The target was an ArsR family transcriptional regulator from Thermofilum sp.

Target sequence: MNAEEVLARKPWLLPFLYAILQGVEARAGPLSKALGVKRQVAKAALRELAKIGALEGYSLKRELAEWLERQSIAVKGRRALWRKGQTYVLAVARRNRVSIYTLPADLVDKVETLLKSCEEVSAADAASTLGCSPLAASRALQVLIVLGKVKRVGRLYRYA

Starting binder sequence: MSEYDEDSEFDEEEYEELEELIEIMLKFGYPPSEIIRELESEVSAKGMKSLYKLFIRVYRKFKQ

Structure prediction before any mutation:
Amino acid sequence: MNAEEVLARKPWLLPFLYAILQGVEARAGPLSKALGVKRQVAKAALRELAKIGALEGYSLKRELAEWLERQSIAVKGRRALWRKGQTYVLAVARRNRVSIYTLPADLVDKVETLLKSCEEVSAADAASTLGCSPLAASRALQVLIVLGKVKRVGRLYRYA
Amino acid sequence: MSEYDEDSEFDEEEYEELEELIEIMLKFGYPPSEIIRELESEVSAKGMKSLYKLFIRVYRKFKQ
Repeated sequence: MNAEEVLARKPWLLPFLYAILQGVEARAGPLSKALGVKRQVAKAALRELAKIGALEGYSLKRELAEWLERQSIAVKGRRALWRKGQTYVLAVARRNRVSIYTLPADLVDKVETLLKSCEEVSAADAASTLGCSPLAASRALQVLIVLGKVKRVGRLYRYA
Repeated sequence: MSEYDEDSEFDEEEYEELEELIEIMLKFGYPPSEIIRELESEVSAKGMKSLYKLFIRVYRKFKQ
């Protein structure tokens, strides 16, 4: 199994892989509870993990777990962030699906630079200042939160 | 006033994220049709009814 190739093709598995790596049993109930997803979503993830031979009992195979620990991946709750070259892949576990967002790293860098120079900004301020869409600004801020560089208080974001 | 005969497709976190985006797009002067078009890619086909309901709720507060 080529773990990098699997993750490139199925990044929606990331939140489940890291939950299991952190000790959540590879079972529909525990994963559903840990990630706030419907049981059917967790079952689909487990089916895919079984297909690629990722599991040993309720845990990850040791080789895969060791590989994942070496990756440039940040995790915060329901969010898993994978840096792939000059691109961030953000996977967000939702109630009924996993949302995947792909962002240029330079956009994230520009938002970080803005927050270093401003005490607090809204997503609207970031979008207006950088000339990007509100969606792009919001996703870049979420990337920075997962990286631990930004904190959100209400609708405002500050550099941590 | 009761709008509750539906399965919610969004959890609280997703609702809050979508609410914020709608508020920002309204502030930027986006017309309703463009806001929906921008956000329909963010939800599944099953989530469109919930998105419309959320949009109407936010839009009413925005317009008074």

All structures and effects described here came from computation, and none was measured by experiment.

The first mutant, p.Phe28Trp, altered a residue in the binder's first helix that rested against the target's Ala124, Ala127, Ser128 and Pro134. It was predicted to diminish binding. Tryptophan touched the same residues, so the contacts did not explain the loss, although the larger ring may have fitted this surface less comfortably.

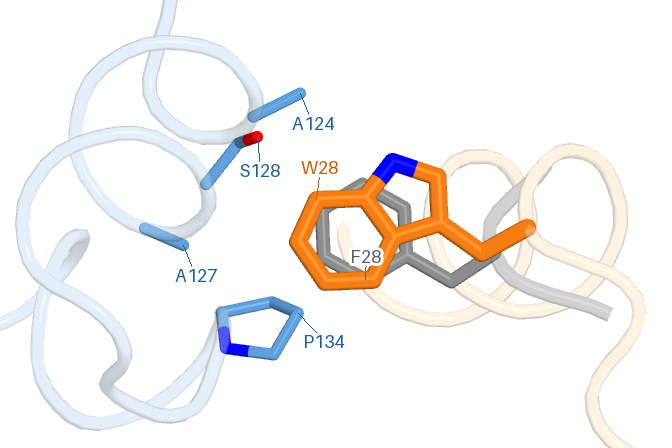
The p.Phe28Trp substitution is shown beside the target's Ala124, Ala127, Ser128 and Pro134, with the old side chain gray, the new one orange and target residues blue. These views use one predicted model apiece and draw its polar contacts as dashes; the text counts only contacts that most of the models share.

In the binder's second helix, p.Glu40Ser replaced a glutamate with no lasting hold on the target. The predicted effect was neutral. Serine made no steady contact either, suggesting that this position contributed little to the interface.

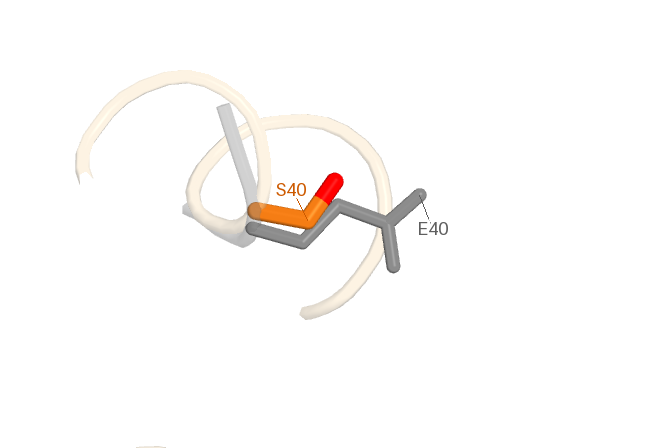
The p.Glu40Ser substitution has no target residue near enough to be drawn.

The substitution p.Glu42Lys reversed a charge in the same helix. Glu42 had formed a salt bridge with the target's Arg139, hydrogen-bonded to Tyr101 and packed against Leu135, while its backbone bonded to Arg97. The change was predicted to diminish binding greatly. Only the backbone bond survived, and a positive side chain was probably ill suited to the neighborhood of Arg139.

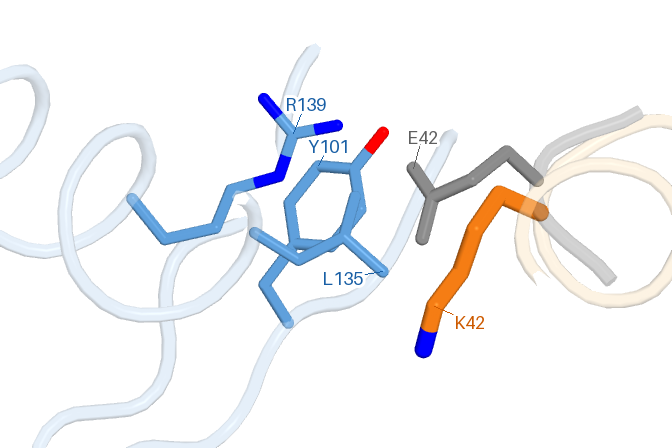
The p.Glu42Lys substitution is shown with the target's Tyr101, Leu135 and Arg139.

Binder Glu38, also in the second helix, only grazed the target's Leu135 before it was exchanged in p.Glu38Trp. This was predicted to be harmless, but no improvement. Tryptophan packed against Leu135, while contacts elsewhere were both gained and lost, perhaps canceling any benefit.

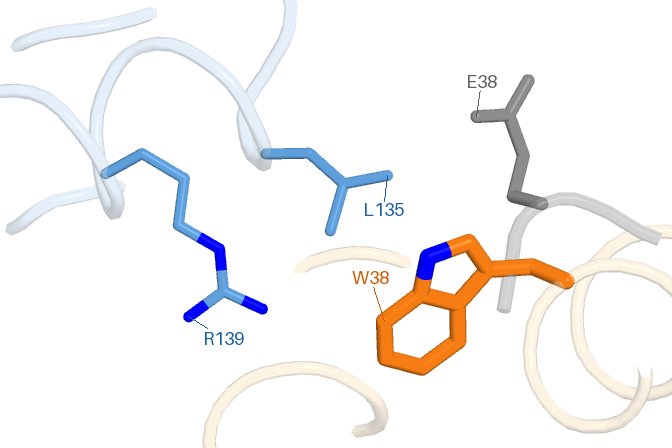
The p.Glu38Trp substitution is shown with the target's Leu135 and Arg139.

The mutant p.Asp11Pro changed the loop preceding the binder's first helix. Asp11 had paired with the target's Arg78, lain against Arg95 and hydrogen-bonded to that residue's backbone. The predicted effect was strongly negative, and the mutant could not be placed on the target with confidence. Proline lacks a charge and restricts the backbone, so it may have both removed an anchor and distorted the loop.

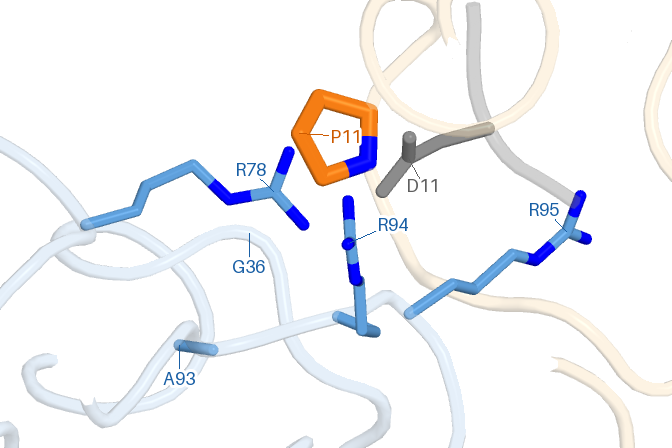
The p.Asp11Pro mutant is overlaid on the earlier design's pose, near the target's Gly36, Arg78, Ala93, Arg94 and Arg95.

In p.Leu21Phe, an aromatic ring replaced a first-helix leucine that sat against the target's Pro134 and Leu135. This was predicted to be very harmful. Phenylalanine touched Leu135 and Ser138 but not Pro134, and binder Ile24 lost contact with target Ala123. This particular ring seemed to unsettle the local packing without supplying anything in compensation.

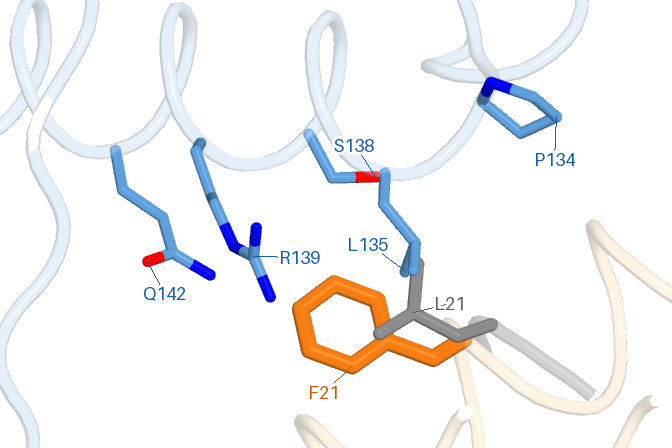
The p.Leu21Phe substitution is shown with the target's Pro134, Leu135, Ser138, Arg139 and Gln142.

The substitution p.Glu9Asp shortened a binder loop residue that hydrogen-bonded to the target's Asn96. Binding was predicted to stay about the same. Aspartate merely brushed the target's Arg95 and Asn96, which suggested that the original hydrogen bond was dispensable.

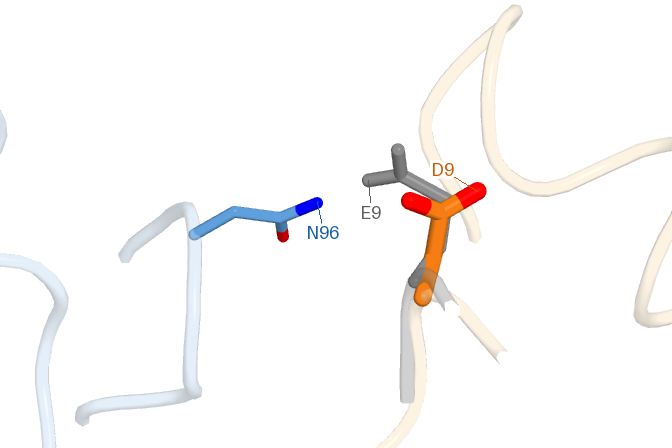
The p.Glu9Asp substitution is shown with the target's Asn96.

At the same position, p.Glu9Leu exchanged the partner of target Asn96 for a hydrophobic residue. The predicted effect was negative. Leucine made only glancing contact with the target's Lys38, Arg95, Asn96 and Arg97, and binder Asp11 lost its hold on Arg95. Since aspartate had been tolerated, an acidic or at least polar group probably suited these positively charged surroundings.

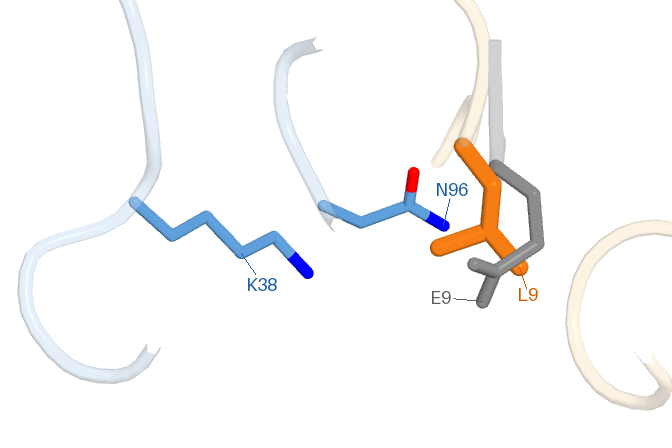
The p.Glu9Leu substitution is shown with the target's Lys38 and Asn96.

In the binder's third helix, p.Ile56Glu replaced an isoleucine that did not steadily touch the target. It was predicted to be harmless. Glutamate found no partner either, so extra negative charge away from the interface apparently offered nothing.

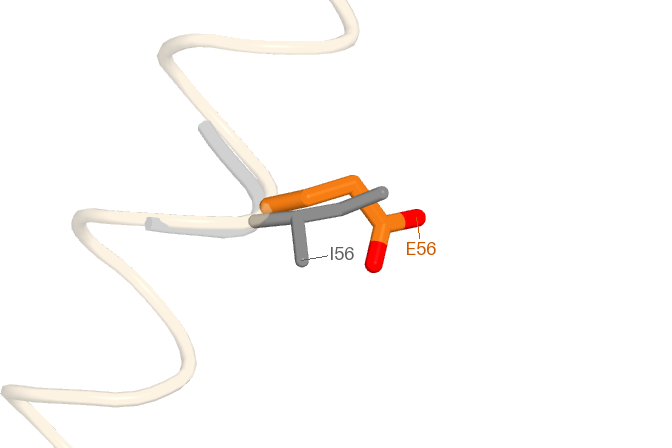
The p.Ile56Glu substitution has no target residue within drawing range.

The mutant p.Glu42Tyr revisited the binder glutamate that engaged the target's Arg97, Tyr101, Leu135 and Arg139. It was predicted to diminish binding. Tyrosine packed against Tyr101 and Leu135, but the hydrogen bonds and the salt bridge were gone. Together with the larger loss for lysine, this implied that the site preferred a negative charge, and that packing was only a partial substitute.

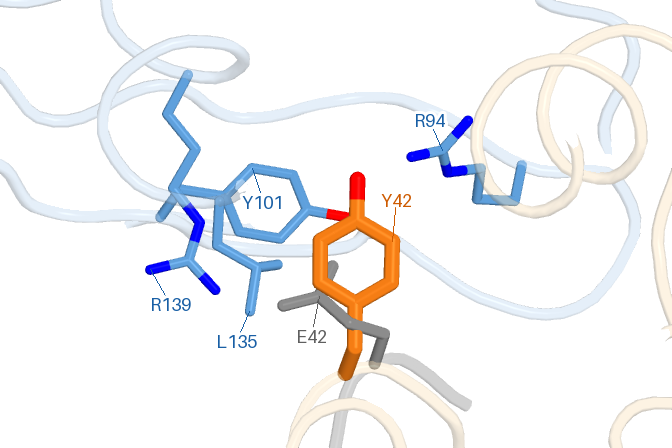
The p.Glu42Tyr substitution is shown with the target's Arg94, Tyr101, Leu135 and Arg139.

Glu17, in the binder's first helix, formed salt bridges with the target's Arg79, Arg94 and Arg139. Its replacement in p.Glu17Met was predicted to be very harmful. Methionine lay against the target's Gln142 and Arg152 instead, and binder Ser8 and Asp11 lost their contacts with target Arg95. Removing the acid probably left a cluster of positive charges poorly compensated.

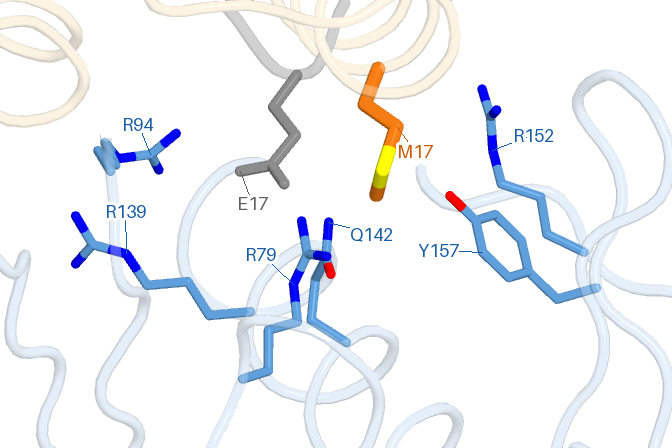
The p.Glu17Met substitution is shown with the target's Arg79, Arg94, Arg139, Gln142, Arg152 and Tyr157.

The substitution p.Gly47Glu added a side chain to the binder's third helix, where glycine had made no stable contact. It was predicted to boost binding, and the mutant became the best design so far. Glu47 packed against and hydrogen-bonded to the target's Asn96 and formed a salt bridge with Arg97. Binder Glu9 also gained backbone bonds to target Arg95 and Asn96, although some contacts elsewhere lapsed. A firmer grip on this part of the target was a likely cause, perhaps aided by glutamate's greater tendency to form a helix.

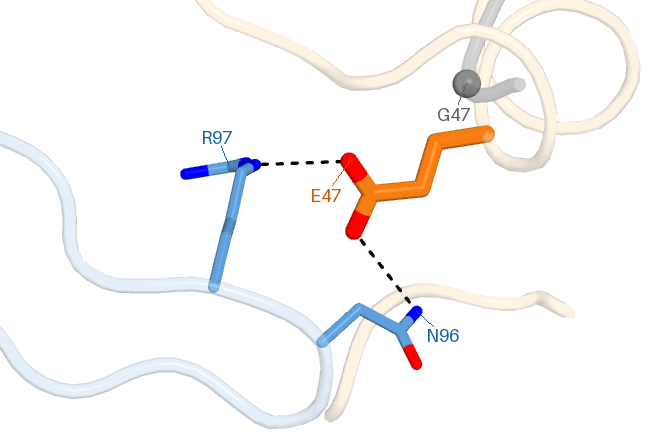
The p.Gly47Glu substitution is shown with the target's Asn96 and Arg97.

With Glu47 carried forward, p.Leu21Trp replaced a leucine that now packed only against the target's Leu135. The predicted effect was neutral. Tryptophan touched the target's Tyr101, Leu135 and Arg139 and hydrogen-bonded to Ser138. These interactions may have paid for accommodating the ring, so bulk alone seemed not to explain the phenylalanine result, though that mutant had a different parent.

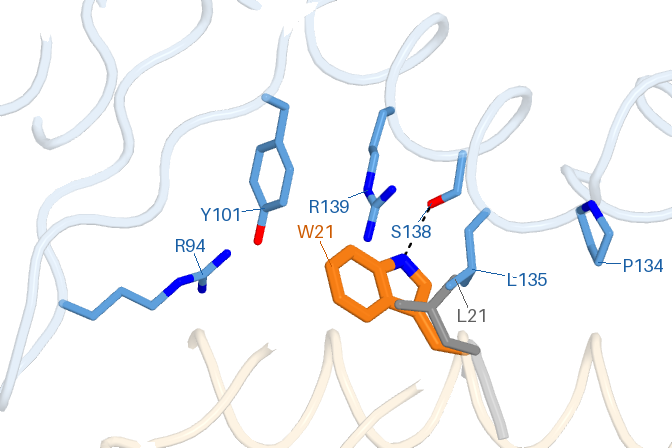
The p.Leu21Trp substitution is shown with the target's Arg94, Tyr101, Pro134, Leu135, Ser138 and Arg139.

In the binder's first helix, p.Glu14His replaced a glutamate that lay against the target's Arg94 and formed salt bridges with Arg94 and Arg97. The predicted effect was positive, and this mutant became the best design so far. Histidine kept the packing on Arg94 without the salt bridges. Elsewhere, binder Leu21 regained target Pro134 and binder Glu42 packed on Leu135, while binder Glu47 lost its bridge to Arg97. A ring may have suited the flat end of the Arg94 side chain, but the contacts did not fully explain the gain.

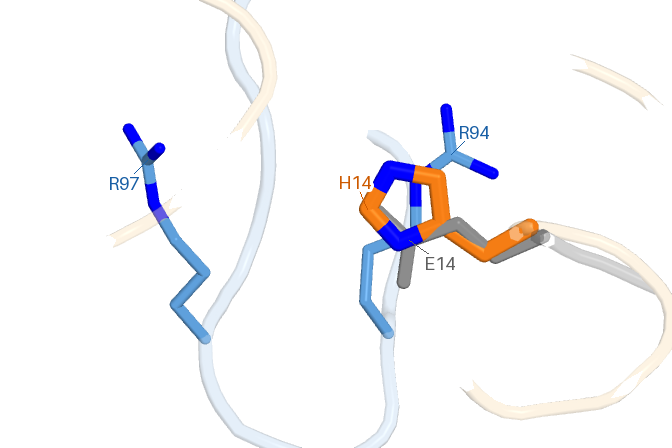
The p.Glu14His substitution is shown with the target's Arg94 and Arg97.

On the design carrying both His14 and Glu47, p.Ser44Asp changed a binder loop residue at the fringe of target Arg97. It was predicted to leave binding essentially unchanged. Aspartate also only skimmed Arg97, so being near an arginine was evidently not enough to make an acid useful.

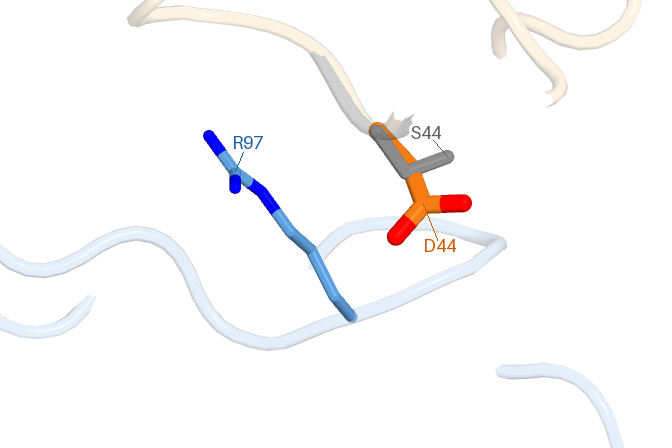
The p.Ser44Asp substitution is shown with the target's Arg97.

The mutant p.His14Trp enlarged the binder ring resting on the target's Arg94. This was predicted to be harmless but no better, and histidine was retained. Tryptophan packed on the same arginine, consistent with a site that accepted either ring without rewarding extra size.

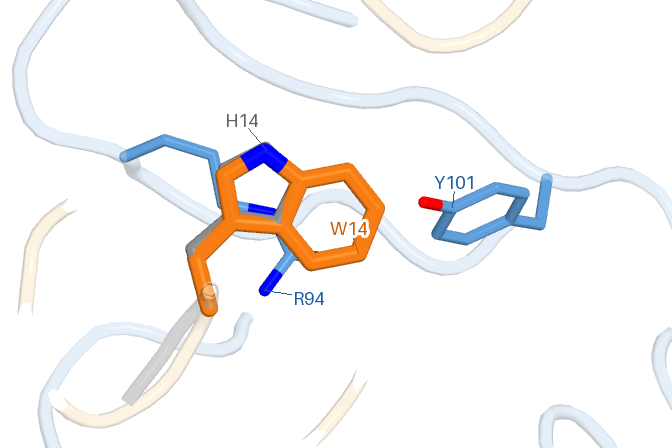
The p.His14Trp substitution is shown with the target's Arg94 and Tyr101.

Near the binder's amino terminus, p.Glu3Leu replaced a loop residue with no regular target partner. The predicted effect was negligible. Leucine likewise stayed unengaged, which probably explained why this charge could be spared.

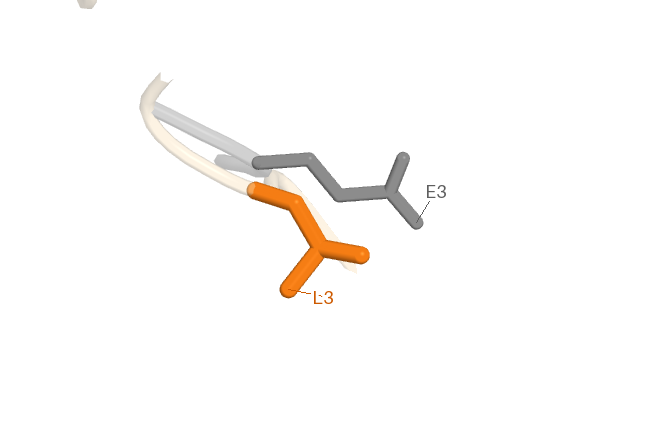
The p.Glu3Leu substitution has no target residue close enough to appear.

Glu13, in the binder's first helix, formed salt bridges with the target's Arg78 and Arg79. Exchanging it in p.Glu13Trp was predicted to be harmful. Tryptophan packed against both arginines, but binder Tyr4 and Glu9 lost contacts with the target. In contrast to position 14, a ring here seemed unable to stand in for charge pairing.

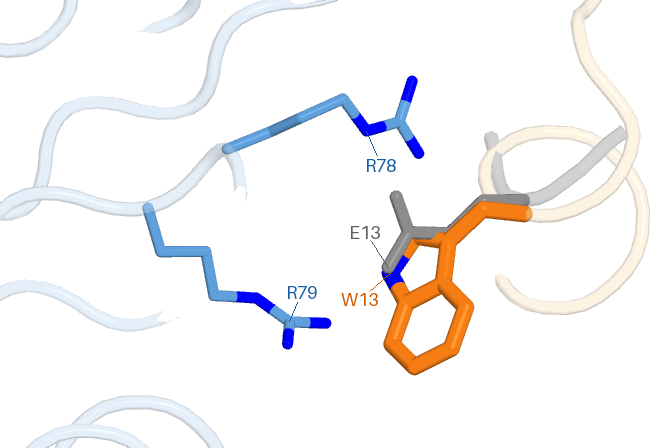
The p.Glu13Trp substitution is shown with the target's Arg78 and Arg79.

The substitution p.Glu20Lys reversed the charge of a first-helix residue that paired with the target's Arg152 and packed against Arg155. It was predicted to diminish binding. Lysine placed its positive charge close to Arg152, and binder Glu19 lost its salt bridge to Arg155. Attraction had probably given way to repulsion.

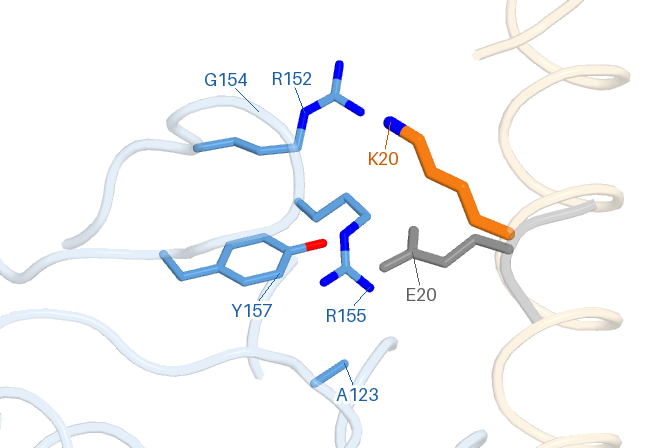
The p.Glu20Lys substitution is shown with the target's Ala123, Arg152, Gly154, Arg155 and Tyr157.

The best design overall was p.Glu14His + p.Gly47Glu, which had a confidently modelled interface and was predicted to bind better than the starting binder.

Final binder sequence: MSEYDEDSEFDEEHYEELEELIEIMLKFGYPPSEIIRELESEVSAKEMKSLYKLFIRVYRKFKQ

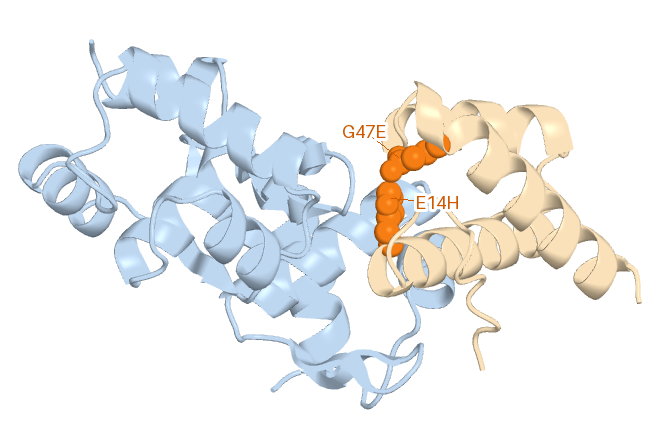
The final complex is shown with the target pale blue, the binder pale orange and the side chains that differ from the start as orange spheres.

Taken together, the predictions favored a binder that met this target's arginines with well-placed acids. These were Asp11 facing target Arg78 and Arg95, Glu13 facing Arg78 and Arg79, Glu17 facing Arg94, Glu20 facing Arg152, and Glu42 facing Arg139 and Tyr101. Either acid served at binder position 9. Glutamate was preferred to glycine at position 47, beside target Asn96, whereas position 14 did better with a ring against target Arg94.

The predictions also favored keeping the hydrophobic contacts of binder Leu21, Ile24 and Phe28 with the target surface around Ala124, Pro134 and Leu135, though tryptophan was tolerated at position 21 and Ile24 was never varied. They argued against lysine at binder positions 20 and 42, proline at 11, phenylalanine at 21, tryptophan at 28, and hydrophobic or aromatic replacements for the acids at 9, 13, 17 and 42. The substitutions tried at positions 3, 38, 40, 44 and 56, at or beyond the edge of the interface, made little predicted difference.